The binder covers a surface made mostly of loops on the target, an antirepressor protein C-terminal domain-containing protein from Eubacteriales. Tyrosines lie among lysines and arginines, with small polar residues and a phenylalanine nearby and an acidic tail at the end of the chain.

Target sequence: MRNECIELAKHCIGMGKRKPYMRHGRQYYKPYRNYFATAGIGKDYEKCEMLVAAGYAERSGTKNQHGGYTYFLTRAGLNWLGNEIGVLIYDEED

The starting design is an 86-residue minibinder: MEHRVVTIDNLMVKEGLGDGKIPFKGEALAYDFPKYKVLVLDLKDLEEPGFAVVAWSLKEGRIVKTQYVEPEDAFDIGNIAEHLGR

Co-folded model of the target and the binder:
């Protein structure tokens, strides 16, 4: 289950338009975004809900226009993702 | 969630995907929360269009978080602003 959530989590923090960078032999990534919206059904919804159940994401308080939620990776979620892909993920102004 | 329109004279904000900051001037949406004021800035006339959603900490007196929102995700801005303001 967690492996199938990795690509969604990468999308959540924009890891496609912006790539990790190497520094002193380590890879780092600083998210410029942290959100993922889905409908209230479907595969992406199920993946987002698995992340919430694990403590790796939070739901928005209000449903979106598609009847689902907007999801946000928690610090635990960022750490989990970083460990899975070998990248130190840090957020600005922590 | 209630918001108001405010006029920004000069606020240094991150430009889209980059780490650089630029001065923003224009109208913005402001959402007031107990610990933060969240501002939604439309970057439409800049090199990287989209939105900057920033959380101004009332305690620290500075921006403590910035989210870039892709133009196609504009409908999610309310949820994003609410999350930043919690």
């Amino acid at each position: 289950m967690r492996n199938e959530c990795i690509e969604l989590a990468k999308h959540c923090i924009g890891m496609g338009k912006r790539k990790p960078y190497m520094r002193h032999g380590r890879q780092y990534y600083k998210p410029y975004r942290n959100y993922f919206a889905t409908a209230g059904i479907g595969k992406d919804y199920e993946k987002c809900e698995m992340l919430v159940a694990a403590g790796y994401a939070e739901r928005s308080g209000t449903k979106n226009q598609h009847g689902g939620y907007t999801y946000f990776l928690t610090r635990a979620g960022l750490n989990w993702l970083g460990n899975e892909i070998g990248v130190l993920i840090y957020d600005e102004e922590d | 969630m209630e918001h108001r329109v405010v006029t920004i004279d000069n606020l240094m904000v991150k430009e889209g995907l980059g780490d650089g900051k630029i001065p923003f001037k224009g109208e913005a949406l402001a959402y007031d929360f107990p610990k933060y004021k969240v501002l939604v800035l439309d970057l439409k006339d800049l090199e990287e269009p989209g939105f900057a959603v920033v959380a101004w900490s009332l305690k620290e007196g500075r921006i403590v978080k910035t989210q870039y929102v892709e133009p196609e995700d504009a409908f999610d801005i309310g949820n994003i602003a609410e999350h930043l303001g919690r």

All structures and binding outcomes here are computed, and none has been checked by experiment.

At the start, strand 7 of the binder runs along target Y32, R33, N34 and Y35. The following loop offers E70 and D73 to the target's positive charges, and helix 1 lies over target S60, T70 and F72. Each mutant adds swaps to the best design so far and is compared with it.

What happens with Y68T/D73I/D76N, which changes strand 7, the following loop and helix 1?

Result: Predicted binding is greatly reduced. No reliable bound arrangement emerges, so only the old contacts can be examined. Binder Y68 rests against target Y32, D73 forms a salt bridge with target R33 and a hydrogen bond with target Y35, and D76 hydrogen-bonds to target T70. Isoleucine can make neither of D73's polar contacts, a plausible cost, though any of the swaps may contribute.

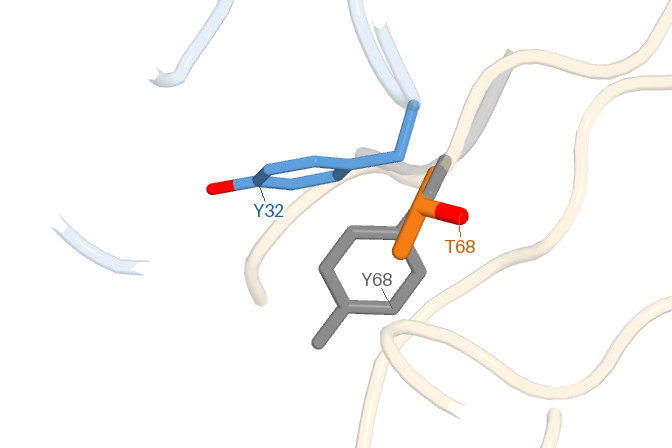
Y68T beside target Y32, with the old side chain in gray, the new one in orange and the target in blue. Each close-up shows one of several predicted models, with close polar atoms joined by dashes; the description keeps to bonds found in a majority of the models.

How does the starting design respond to G16P/K37T/Y68H?

Result: This mutant is expected to enhance affinity and becomes the best design so far. Binder H68, another flat ring, keeps the tyrosine's packing and backbone hydrogen bond with target Y32. Loop residue P16 only grazes the target, and position 37 in strand 5 has no lasting contact before or after. Binder T66 gains hydrogen bonds to target E93, while those from binder L17 to target R18 and binder D76 to target T70 disappear. These contacts do not single out a responsible swap.

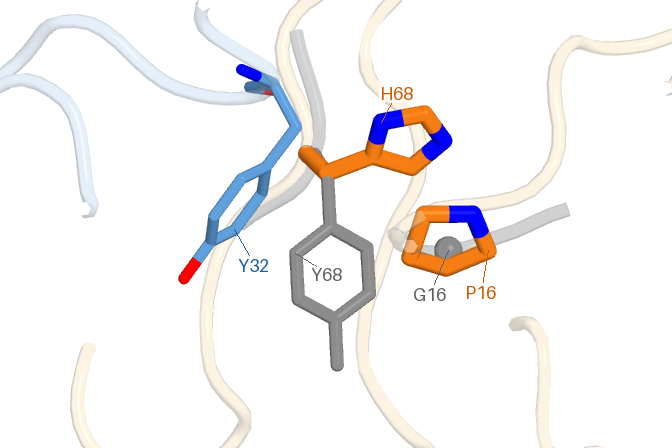
Y68H and G16P with target Y32.

What does K14L/Q67M/D73R do to the new best design?

Result: It is predicted to be very harmful. Binder R73 still lies against target Y35 but loses the hydrogen bond to it and the salt bridge to target R33, which an arginine would tend to repel. Binder M67 lacks the amide that bonds to the backbone of target N34. In strand 2, L14 removes a positive charge close to target K30, but any relief appears to be outweighed.

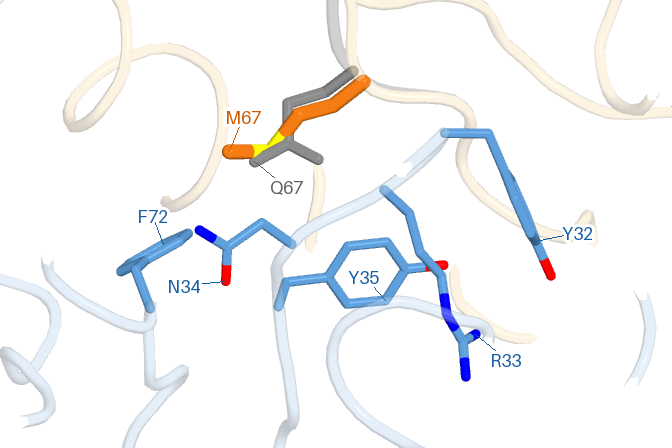
Q67M among target Y32, R33, N34, Y35 and F72.

How does strand 7 fare with Q67T/V69Y, one smaller side chain and one larger?

Result: Expected affinity drops sharply. Binder T67 seems too short to replace glutamine, losing both the hydrogen bond to target N34 and the close fit against target R33 and N34. Binder Y69 touches target Y35 as valine does, but binder I80 loses target F72 and binder T66 loses target E93. The larger ring may push the surfaces apart.

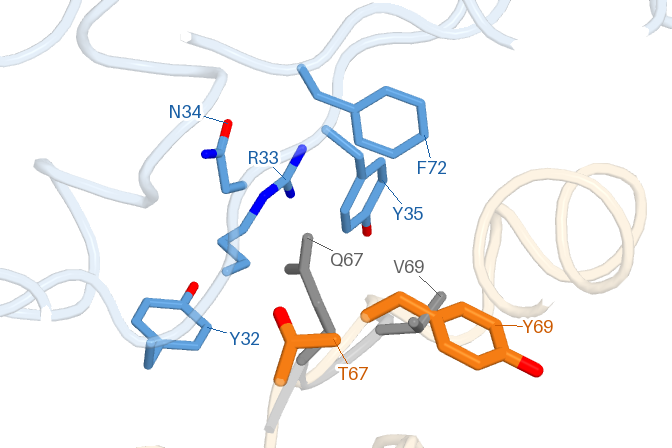
Q67T and V69Y with target Y32 to Y35 and F72.

What if asparagine goes into both strand 7 and helix 1, as T66N/H83N?

Result: Predicted binding is reduced. Binder N66 gives up threonine's hydrogen bonds to target E93. Binder N83 still meets target F72 but, unlike histidine, does not also rest on target E58. Either loss could account for the decline.

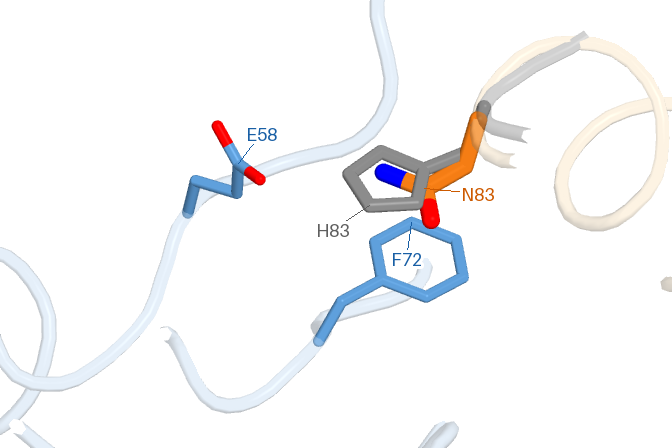
H83N near target E58 and F72.

What comes of shortening side chains with K65T/N79A?

Result: The pair is predicted to be harmless, though it is not carried forward. Binder position 65, in strand 7, only brushes target E93 either way. In helix 1, A79 loses asparagine's hydrogen bonds to target T70 and the backbone of target T62. A new salt bridge between binder R86 and target E58 may compensate.

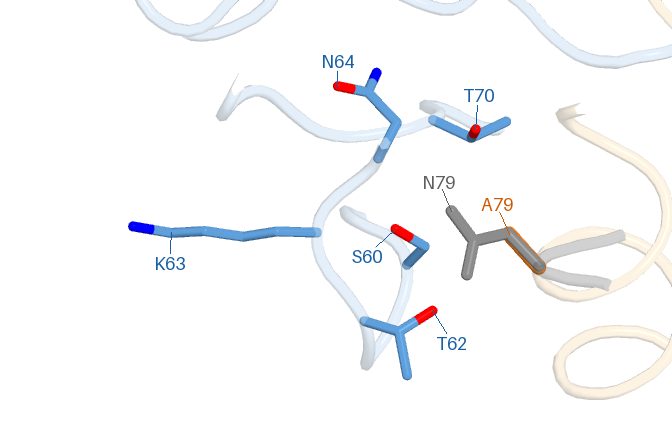
N79A with target S60, T62, K63, N64 and T70.

Where does K14I/D76S leave the design?

Result: Predicted binding is essentially unchanged, and the best design so far stays. Binder I14 removes the like charge near target K30, S76 hydrogen-bonds to target T70, and binder F75 settles against target A37, N64 and H66. These gains may be offset elsewhere, as binder D19 loses its salt bridge to target R18 and binder N79 its bond to target T62.

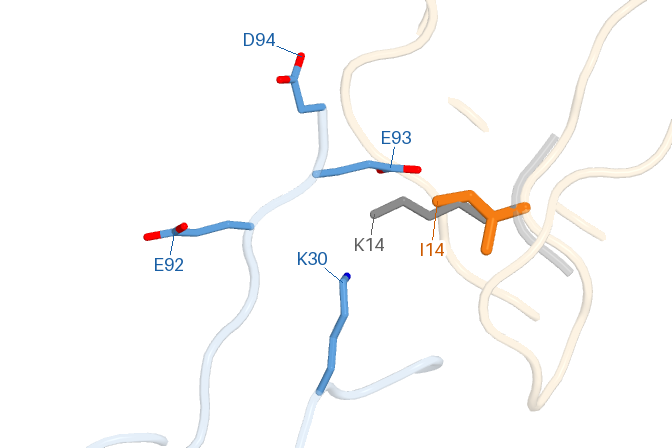
K14I with target K30, E92, E93 and D94.

What is the effect of P16I/H68D?

Result: The swaps are expected to reduce affinity. Binder I16 loses proline's light touch on target R18 and Y32, and binder T66 loses its backbone hydrogen bond to target E93. Binder D68 keeps both packing and backbone bonding with target Y32, so the contacts explain little. A ring may simply suit that tyrosine better than a small acid does.

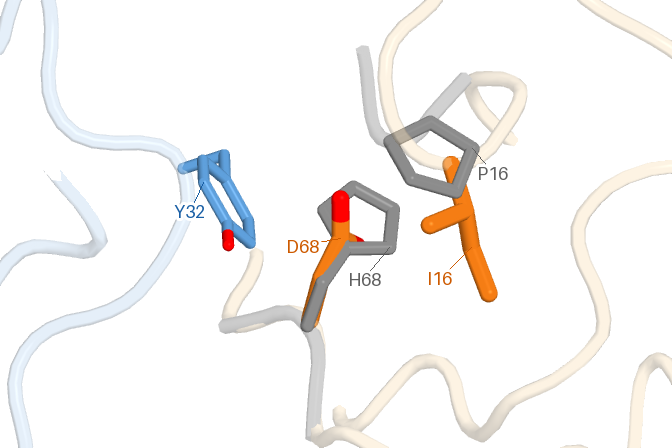
H68D and P16I with target Y32.

How does V64K/D76T, in strand 7 and helix 1, compare?

Result: Predicted binding is improved, and both swaps are carried forward. Where valine hardly reaches the acidic tail, binder K64 forms a salt bridge with target E93 and a backbone hydrogen bond with target D94, although binder T66 lets go of E93. Binder T76 hydrogen-bonds to target T70 and packs against target Y35, a fitting use of a side chain with both a hydroxyl and a methyl group. Binder F75 also gains contact with target A37, N64 and H66. Either swap, or both, may supply the benefit.

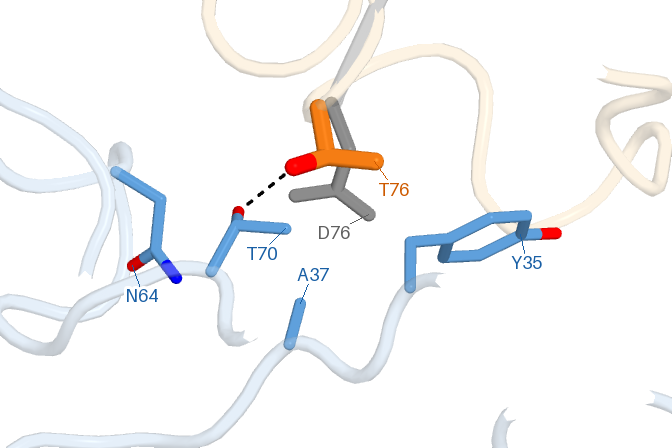
D76T among target Y35, A37, N64 and T70.

What follows when K64V/Q67N/E70D restores a valine and shortens two polar side chains?

Result: Expected affinity holds about level, and the mutant is set aside. Binder V64 loses the bonds to target E93 and D94. Binder N67, however, preserves the hydrogen bond to target N34, and D70 keeps the salt bridges to target K17 and R33. At binder positions 67 and 70, the chemical group appears to matter more than its exact reach.

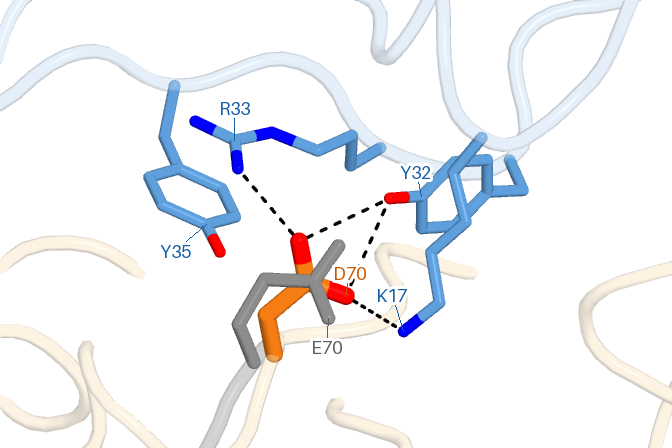
E70D with target K17, Y32, R33 and Y35.

How does the design respond when T66H/V69F puts rings on strand 7?

Result: Predicted binding is much reduced. Binder H66 loses the hydrogen bonds that threonine now makes with target D94. Binder F69 stays on target Y35, but binder D73, T76 and I80 lose contacts with target R33, Y35 and F72 respectively. As with V69Y, this suggests crowding around position 69, though the other swap may share the blame.

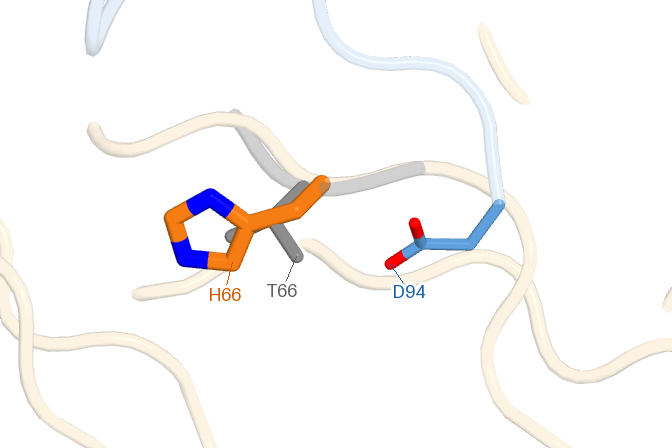
T66H beside target D94.

What does G50M/Q67N do in strands 6 and 7?

Result: It is predicted to be helpful and becomes the best design so far. Glycine at binder position 50 has no stable contact, whereas methionine's flexible, nonpolar side chain reaches target Y32. Binder N67 keeps glutamine's contacts, H68 adds a hydrogen bond to the backbone of target Y32, and I63 meets target D94. Fuller coverage of Y32 is a plausible explanation, but G50M is not tested alone.

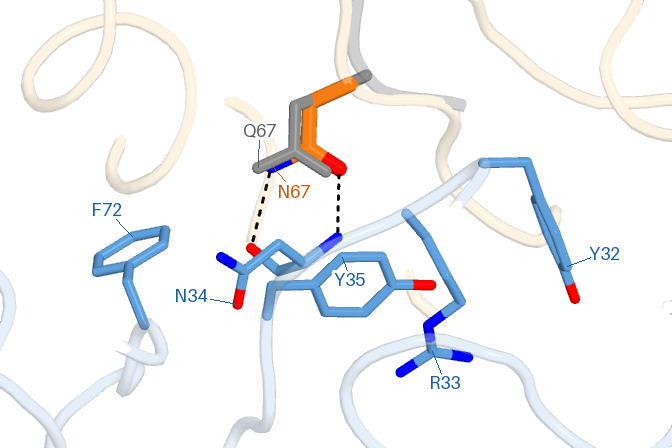
Q67N among target Y32, R33, N34, Y35 and F72.

What happens when G18D/K65N alters a loop and strand 7?

Result: The swaps leave predicted binding about the same and are not kept. An aspartate might seem a natural partner for target R18, yet binder D18 only skims it and loses glycine's backbone hydrogen bond. Binder position 65 remains at the fringe of the target's tail.

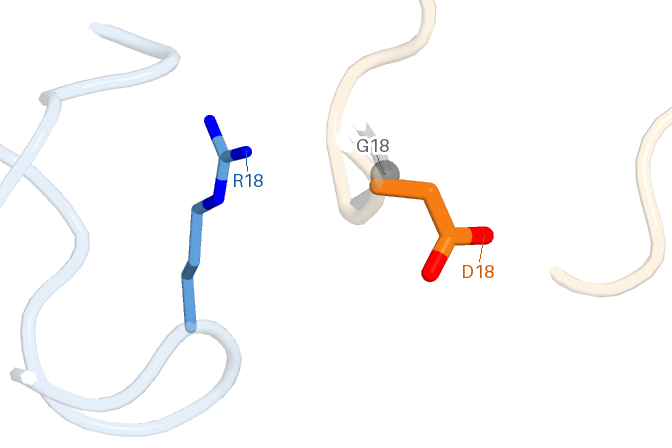
G18D beside target R18.

How does V69W/N79E fare?

Result: This mutant is expected to reduce affinity severely. Binder W69 still contacts target Y35, but binder T76 loses its hold on target Y35 and T70. Binder E79 stays against the surface without asparagine's hydrogen bonds to target T62 and T70. Since the mutant containing N79A tolerates losing such bonds, the likelier causes are tryptophan's bulk, glutamate's added length and charge, or both.

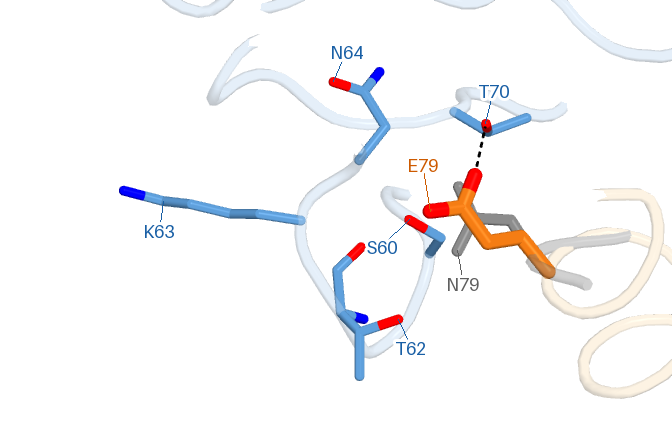
N79E with target S60, T62, K63, N64 and T70.

What if L17F/H68F places phenylalanines in a loop and strand 7?

Result: The change is predicted to be harmless, with no gain to carry forward. Binder F17 covers target K17 and Y32 as leucine does, although its neighbors G18 and D19 lose their bonds to target R18. Binder F68 drops histidine's side-chain hydrogen bond but retains the packing and backbone pairing with target Y32, suggesting that several kinds of ring can serve here.

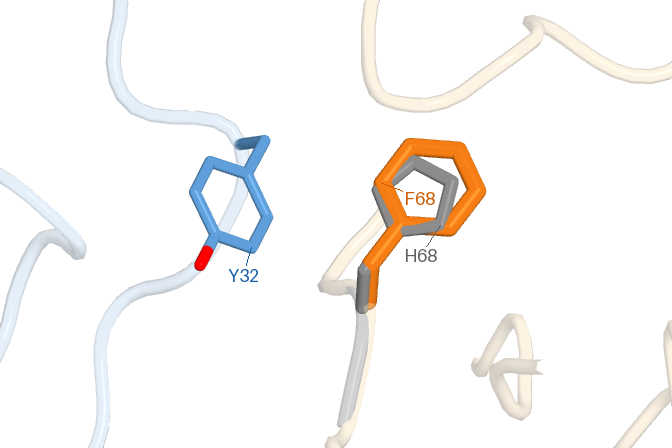
H68F beside target Y32.

Where does K64V/A74R rank?

Result: Predicted binding is about unchanged, so neither swap is adopted. Binder R74, in helix 1, makes no lasting contact, just like alanine. Binder V64 again gives up the bonds to target E93 and D94, while binder K14 and T66 pick up new ones to E93. The tail seems able to change partners at little cost.

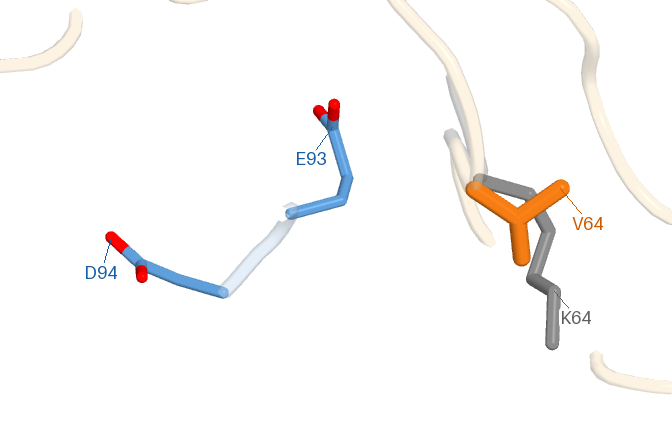
K64V with target E93 and D94.

What comes of the adjacent tryptophans in V69W/E70W?

Result: They are predicted to be strongly harmful. Binder W70 lies against target K17 and R33 but cannot form glutamate's salt bridges. Binder W69 remains on target Y35, while binder D73 loses its salt bridge to target R33 and binder T76 loses target Y35 and T70. Lost charge pairing and excess bulk probably act together.

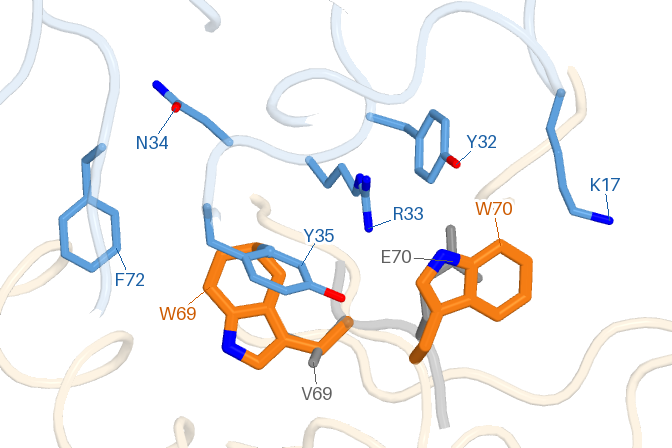
E70W and V69W with target K17, Y32 to Y35 and F72.

The best design overall combines G16P/K37T/Y68H, V64K/D76T and G50M/Q67N. Its modelled interface is confident, and its predicted binding is far better than that of the start.

Final sequence: MEHRVVTIDNLMVKEPLGDGKIPFKGEALAYDFPKYTVLVLDLKDLEEPMFAVVAWSLKEGRIKKTNHVEPEDAFTIGNIAEHLGR

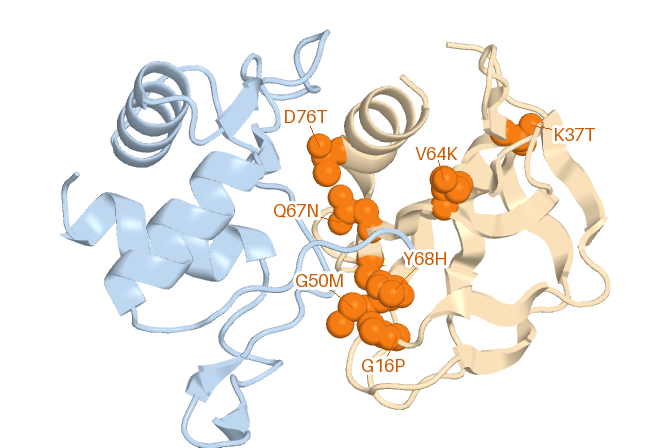
The whole final complex, with the target in pale blue, the binder in pale orange and the side chains that differ from the start as orange spheres.

The predictions favor a binder that fits closely along target Y32 to Y35. That means an amide at binder position 67 for the backbone of target N34, a ring at 68 against target Y32 and a compact valine at 69 against target Y35. Nonpolar side chains at binder positions 17 and 50 add cover for Y32. Acids are favored at binder position 70, facing target K17 and R33, and at 73, facing target R33 and Y35.

In helix 1, the favored design uses threonine at 76 to join target Y35 and T70, with I80 and H83 against target F72. Binder T66 and K64 engage the acidic tail, although the lysine appears replaceable, and binder positions 14, 65 and 74 tolerate change.

The predictions argue against an aromatic residue at binder position 69, and against losing the amide at 67, the acids at 70 and 73 or the threonine at 66. Each of these changes is tested only alongside other swaps, but every mutant containing one has reduced predicted binding.